The binder covered a largely helical surface of toxin RelE3, from an unclassified Methanothrix, where leucine, valine and tryptophan side chains lay among polar and charged neighbors. All structures and binding effects described here came from computation, not experiment.

The target sequence was: MVFTLELSRTAQKALNKLPANAVKRIWAHLEEIKNDPYRPRPLADIVPVEGSDITYRLRIGRLRVEYEVHENNDSIKISKIFRKKRSSDYR

The starting design, a 68-residue minibinder, was: MSEEDKEDNKILTELGKKKMKELEKAAKKGDKEAEEIYKKAKELGGIFPYLLSQEYEERKKKREEKKQ

Computed backbone of the complex, before any changes:
């Protein structure tokens, strides 16, 4: 295991409001990014978030997971989890 | 989230409480994987005690199937 995964309180609350199958999908992808947080996946896209050198957005269908890669501590902090709305989810 | 989804999450959360006791017992007996999973499940809450326990059990089952 290369990176330690940490969830913010906000992200934990968001996960607890999602259906179990959505949580399972997110968790599977989070286990993968611990090994390589920069590599795109076939079923999930990763894009850098403008305005931060260390923040990325994982896109899983309509689900979005923002995370920070802290290489100095070998940690990944999950800062937000949300679902894209139809026309309001701008990048 | 539908009412059906909410009920499913509630059921899995209750099942997870029993799984947490099992993980704690295994961790006290020196199972380092169980200890790590117990700590993560306790931190995350919700359905994670159930979800992570199922992953732990599946990995154990695979190891048992591969034995010579």
């Amino acid at each position: 295991m290369v990176f330690t995964l940490e969830l913010s309180r906000t992200a934990q609350k968001a996960l607890n409001k999602l259906p179990a199958n959505a949580v399972k999908r997110i968790w599977a992808h989070l286990e993968e990014i611990k090994n390589d947080p920069y590599r795109p996946r076939p079923l999930a896209d990763i894009v850098p978030v403008e305005g931060s050198d260390i923040t990325y957005r994982l896109r899983i269908g309509r689900l979005r997971v923002e995370y920070e890669v802290h290489e100095n501590n070998d940690s990944i902090k999950i800062s937000k989890i949300f679902r894209k709305k139809r026309s309001s989810d701008y990048r | 989230m539908s009412e059906e989804d909410k009920e499913d999450n509630k059921i899995l959360t209750e099942l997870g409480k029993k799984k947490m006791k099992e993980l704690e017992k295994a961790a006290k007996k020196g199972d380092k994987e169980a200890e790590e999973i117990y700590k993560k499940a306790k931190e995350l809450g919700g359905i994670f005690p159930y979800l992570l326990s199922q992953e732990y059990e599946e990995r154990k089952k695979k190891r048992e199937e591969k034995k010579q």

Initially, binder Leu44, in a loop, and Ile47, Phe48, Leu51 and Leu52, in the third helix, formed a nonpolar cluster against a patch including target Leu15, Val23 and Trp27. Each round modified the best design so far, the incumbent, and was judged against it. Every change named is in the binder.

The first round combined Asn9Val, Lys18Glu and Gly46Pro and was computed to be unfavorable. Binder Asn9, in the first helix, had hydrogen-bonded to the backbone of target Leu18 and Ala20, which a valine side chain cannot do. Proline may also have strained the loop. The variant could not be placed reliably.

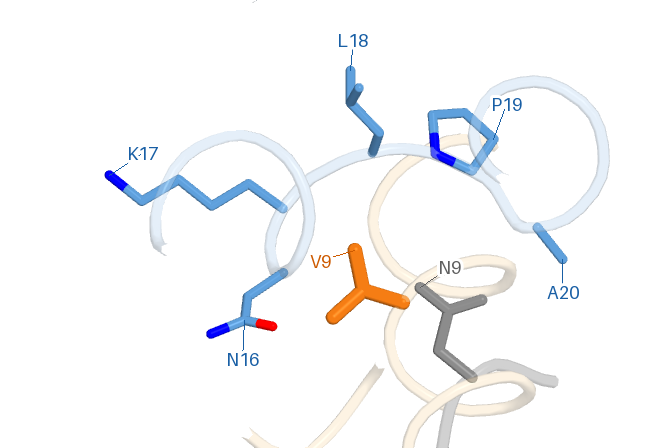
Asn9Val near target Asn16 to Ala20, with the old side chain gray, the new one orange and target residues blue. Dashes in these pictures mark polar contacts in a single prediction; the text counts only contacts that most of the models share.

Tyr50Trp, tried alone in round two, was predicted to stabilize the complex. The tyrosine had no persistent partner, whereas the larger indole rested against target Lys24, probably covering the aliphatic part of its side chain. This variant became the incumbent.

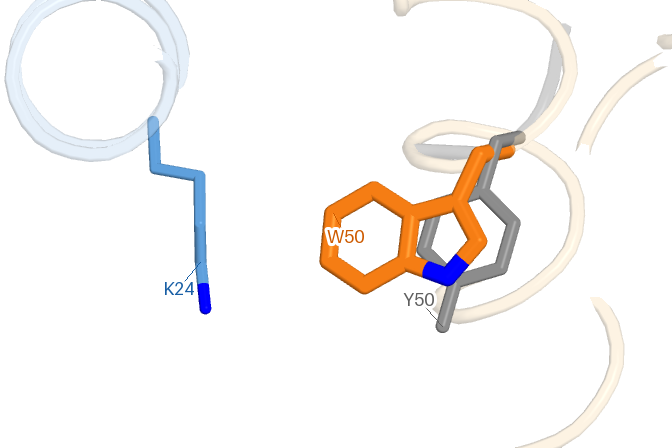
Tyr50Trp beside target Lys24.

In round three, Met1Asp with Gly45Gln was expected to reduce affinity greatly. Binder Met1 had lain against target Lys17, Leu18 and Pro19, and Gly45 had grazed target Asn16. No dependable binding mode emerged, perhaps because aspartate lacked methionine's nonpolar reach or because the loop needed glycine's flexibility.

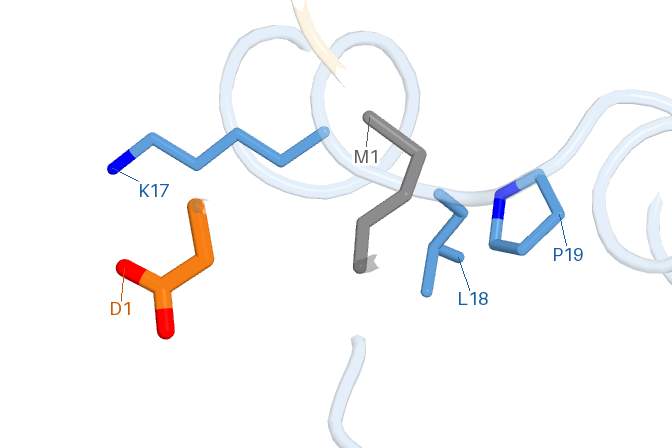
Met1Asp, overlaid on the earlier pose, with target Lys17, Leu18 and Pro19.

Round four paired Leu12Glu with Leu52Phe, which together were predicted to destabilize the complex severely and left its arrangement uncertain. Binder Leu12 had only brushed target Ala20, while Leu52 had leaned on target Trp27. The new charge and the new ring could not be assessed separately.

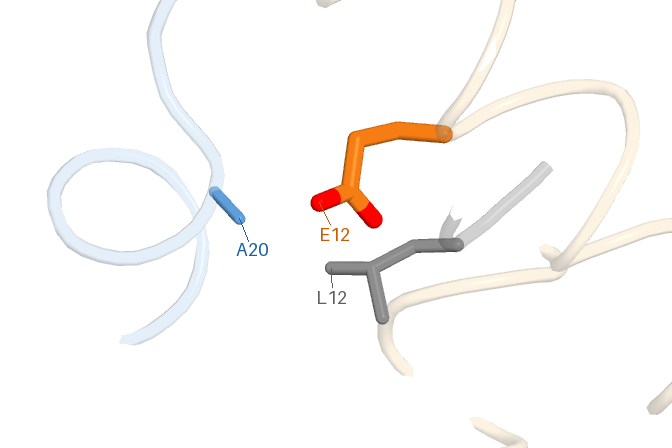
Leu12Glu near target Ala20.

Met1Lys, Leu44Met and Phe48Leu, in round five, were computed to be strongly unfavorable. All altered contacting residues: binder Leu44 had met target Leu7, Gln12 and Trp27, and Phe48 had met target Leu15, Val23 and Trp27. The variant found no well-defined position, so conserving nonpolar character in the cluster was apparently insufficient in this combination.

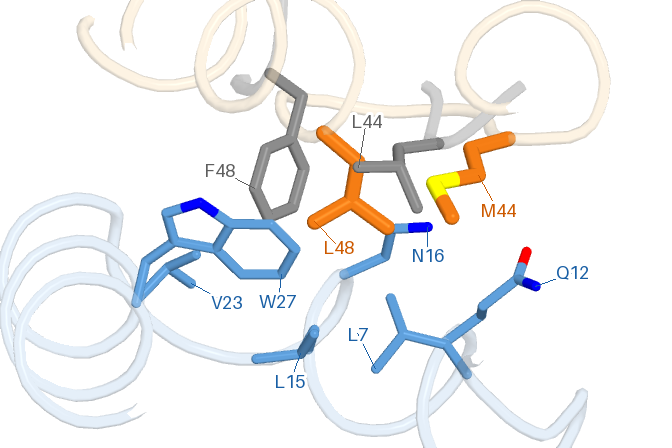
Phe48Leu and Leu44Met among target Leu7, Gln12, Leu15, Asn16, Val23 and Trp27.

For Phe48Pro with Glu55Gln, in round six, a large reduction in affinity was expected. Binder Glu55 had been marginal to target Trp27, but proline removed a central aromatic ring and could have distorted the third helix. The placement was again unresolved.

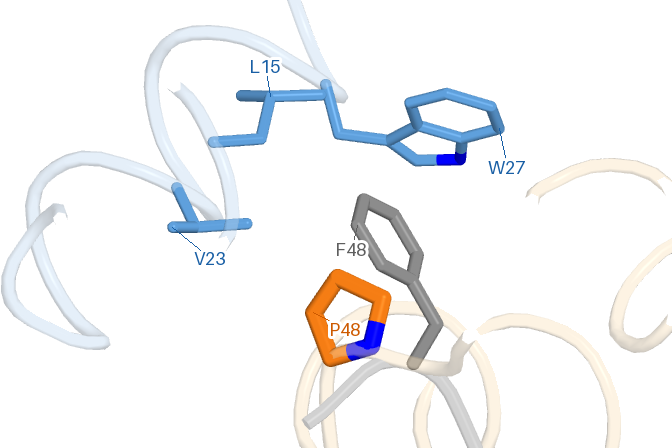
Phe48Pro, overlaid on the earlier pose, with target Leu15, Val23 and Trp27.

Round seven brought Asn9Arg, Lys25Glu and Leu51Phe, and was predicted to destabilize the complex markedly. Binder Lys25 had no regular target contact, whereas Asn9 had bonded to the target backbone and Leu51 had sat against target Lys24 and Trp27. Without a credible model of the complex, this round could not single out a cause.

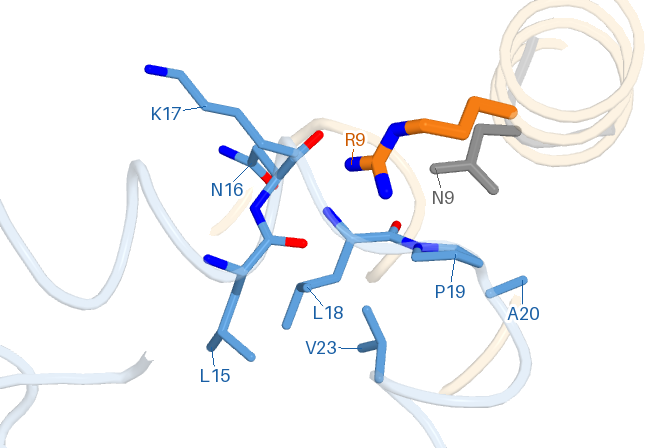
Asn9Arg, overlaid on the earlier pose, with target Leu15 to Ala20 and Val23.

Leu44Lys, the only change in round eight, was computed to be highly unfavorable. No trustworthy arrangement remained. Lysine presumably put a charge where leucine had been sheltered by target Leu7, Gln12 and Trp27.

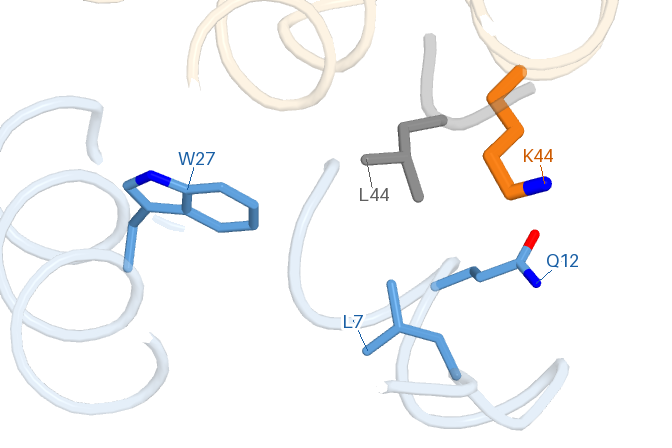
Leu44Lys with target Leu7, Gln12 and Trp27.

Round nine joined Asn9Arg, Lys40Gln and Gln54Leu, a set expected to enhance affinity. Binder Arg9 hydrogen-bonded to target Asn16 and to the backbone of target Leu15 and Leu18, as suits a long side chain rich in donors. Binder Gln40, in the second helix, settled against target Trp27, which the lysine had only skimmed, and Leu54 lightly reached target Lys24. All three were carried forward, their individual contributions unknown.

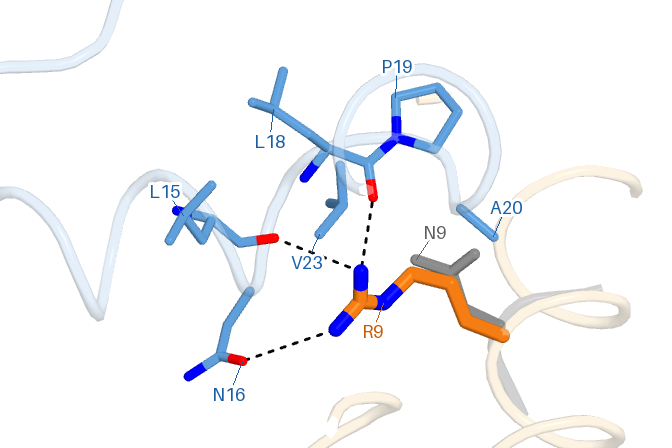
Asn9Arg with target Leu15, Asn16, Leu18, Pro19, Ala20 and Val23.

In round ten, Gln40Arg, Phe48Tyr and Leu51Arg were predicted to destabilize the complex substantially. Each replaced a residue touching target Trp27, and the binder lost its defined placement. Added charges and a hydroxyl plausibly suited this nonpolar patch poorly, especially with target Lys24 nearby.

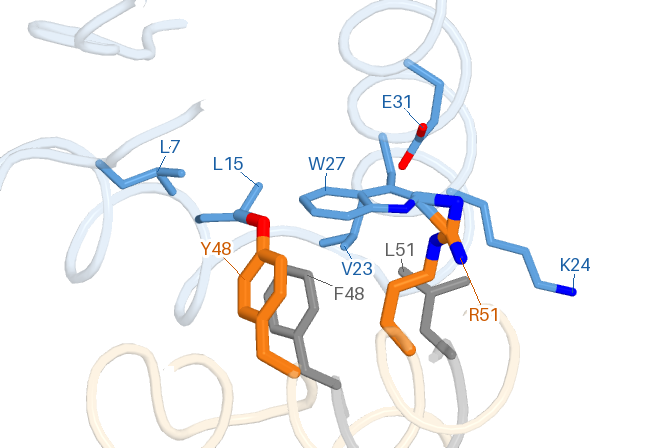
Phe48Tyr and Leu51Arg among target Leu7, Leu15, Val23, Lys24, Trp27 and Glu31.

Round eleven isolated Leu51Phe, which was computed to be very unfavorable. No reliable complex was obtained, suggesting that the space beside target Lys24 and Trp27 fitted a branched aliphatic side chain better than a rigid ring. This change may also have accounted for round seven.

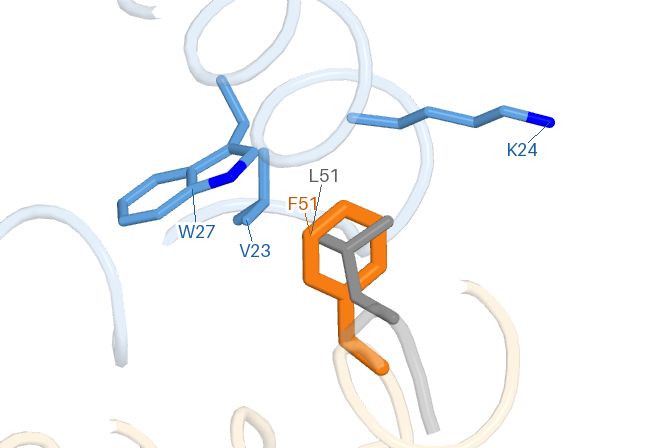
Leu51Phe with target Val23, Lys24 and Trp27.

Combining Leu51Phe with Glu58Ser in round twelve was expected to reduce affinity sharply. Binder Glu58 had made no lasting target contact, and shortening it did not restore a defined binding mode.

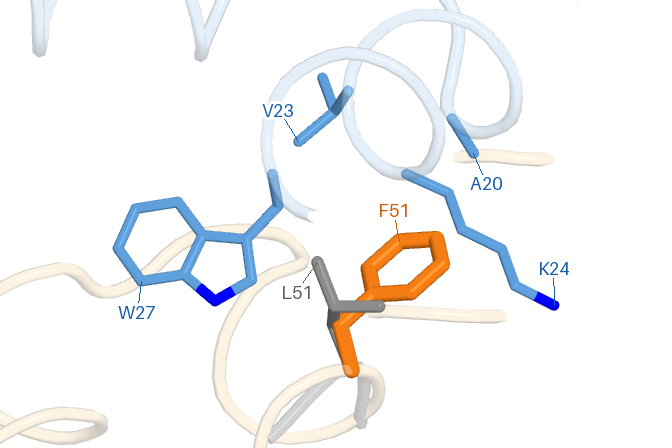
Leu51Phe, overlaid on the earlier pose, with target Ala20, Val23, Lys24 and Trp27.

Met1Glu, Leu51Gln and Glu55Ile followed in round thirteen and were computed to be deeply unfavorable. Isoleucine removed a negative charge close to target Glu31, but binder positions 1 and 51 both exchanged nonpolar contacting side chains for polar ones. Those losses may have outweighed any relief, although the geometry was too uncertain to tell.

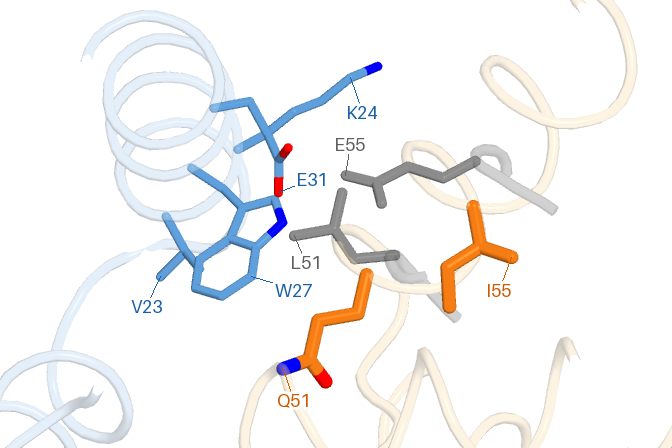
Leu51Gln and Glu55Ile, overlaid on the earlier pose, with target Val23, Lys24, Trp27 and Glu31.

Round fourteen introduced Phe48Met, Leu52Trp and Glu58Ser, which were predicted to stabilize the complex greatly. The binder shifted on the target. Binder Trp52 lay against target Leu7 and Gln12, away from the leucine's former partner Trp27, and hydrogen-bonded to Gln12. Flexible Met48 kept the contact with target Leu15 and exchanged Val23 and Trp27 for Gln12, while binder Ser58 hydrogen-bonded to target Lys34.

The backbones of binder Gly45 and Ile47 also gained hydrogen bonds to target Asn16. These additions apparently outweighed the contacts lost by binder Met1, Ile47 and Leu51 with target Lys17, Ala20 and Lys24, respectively. The variant became the incumbent.

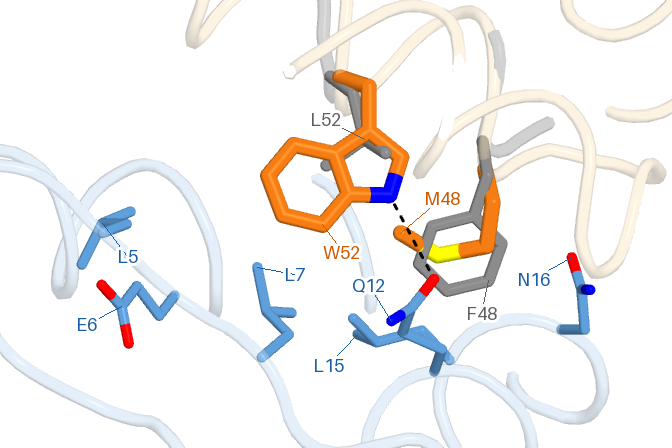
Phe48Met and Leu52Trp, with the old binder overlaid on the new pose, beside target Leu5, Glu6, Leu7, Gln12, Leu15 and Asn16.

Glu7Lys and Lys62Arg, in round fifteen, were expected to enhance affinity, and both were retained. Binder position 7 had no stable target contact before or after. At position 62, late in the third helix, arginine preserved the hydrogen bond to the backbone of target Val2, traded contact with that residue for Thr4, and formed a salt bridge with target Asp74. Its broad guanidinium group offered the likelier explanation.

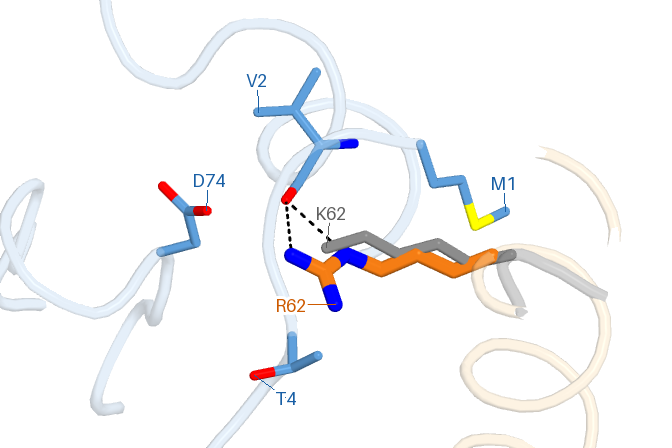
Lys62Arg with target Met1, Val2, Thr4 and Asp74.

In round sixteen, Gln40Glu, Met48Phe and Leu54Val were computed to be strongly unfavorable. Binder Glu40 gained a hydrogen bond to target Gln12, Phe48 additionally reached target Leu7 and Asn16, and Val54 maintained contact with target Trp27. However, binder Glu43 lost its salt bridge to target Arg9, Leu44 left target Lys13, and Gly45 lost its bond to target Asn16. Local gains thus seemed to come at the expense of the loop and its surroundings.

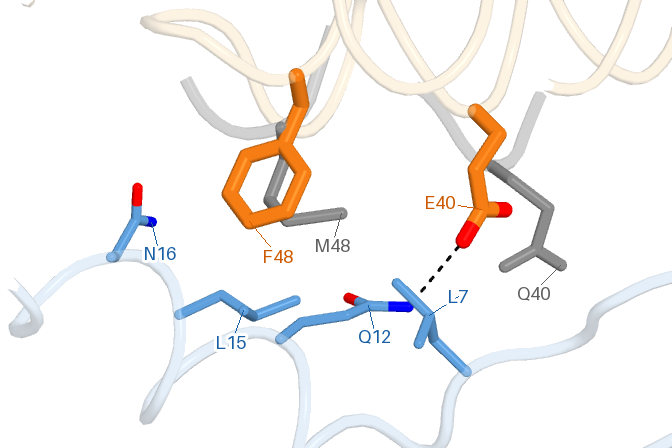
Met48Phe and Gln40Glu with target Leu7, Gln12, Leu15 and Asn16.

The reversion Trp52Leu, in round seventeen, was predicted to destabilize the complex considerably. Leucine still touched target Leu7 but neither contacted nor hydrogen-bonded to target Gln12. Binder Leu51 and Arg62 also parted from target Leu15 and Thr4, respectively, implying that the indole helped seat the whole helix.

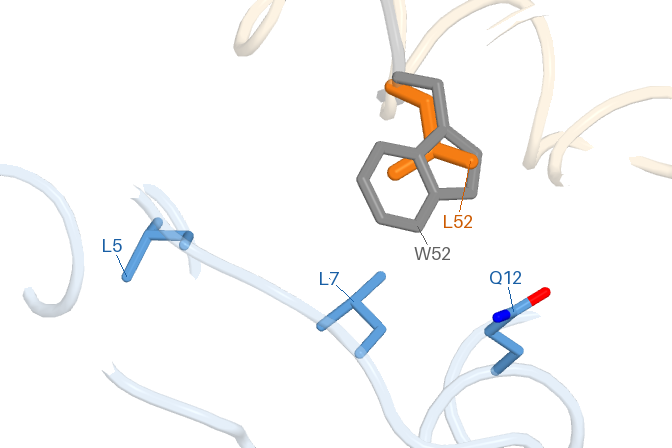
Trp52Leu with target Leu5, Leu7 and Gln12.

The design from round fifteen was the best overall. Its interface was modelled with confidence, and its expected affinity was much higher than that of the starting design.

Its sequence was: MSEEDKKDRKILTELGKKKMKELEKAAKKGDKEAEEIYKQAKELGGIMPWLWSLEYESRKKRREEKKQ

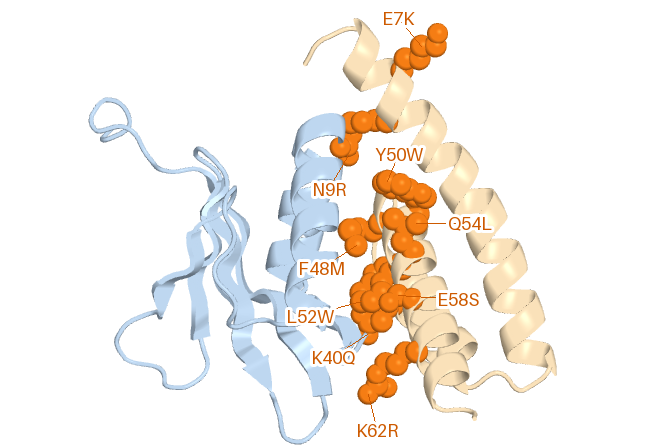
The final complex, with the target pale blue, the binder pale orange and side chains differing from the start as orange spheres.

Overall, the predictions favored a nonpolar center with polar anchors around it. The best single-change evidence supported binder Trp52 against target Leu7 and Gln12, Trp50 against target Lys24, and leucines at binder positions 44 and 51, the latter finally covering target Leu15, Val23 and Trp27. Flexible Met48, Ile47 and Leu54 completed the center. Binder Arg9 and the backbones of Gly45 and Ile47 engaged the region of target Asn16, while binder Glu43 paired with target Arg9. Further along, binder Glu55 and Ser58 held target Lys34, and Arg59 and Arg62 bonded to the backbone of the target's N-terminal segment, with Arg62 also reaching target Asp74. The predictions disfavored lysine at binder position 44, phenylalanine at 51 and a return to leucine at 52. Less certainly, since these changes came only in combinations, they also disfavored polar residues at 51 and proline at 46 or 48.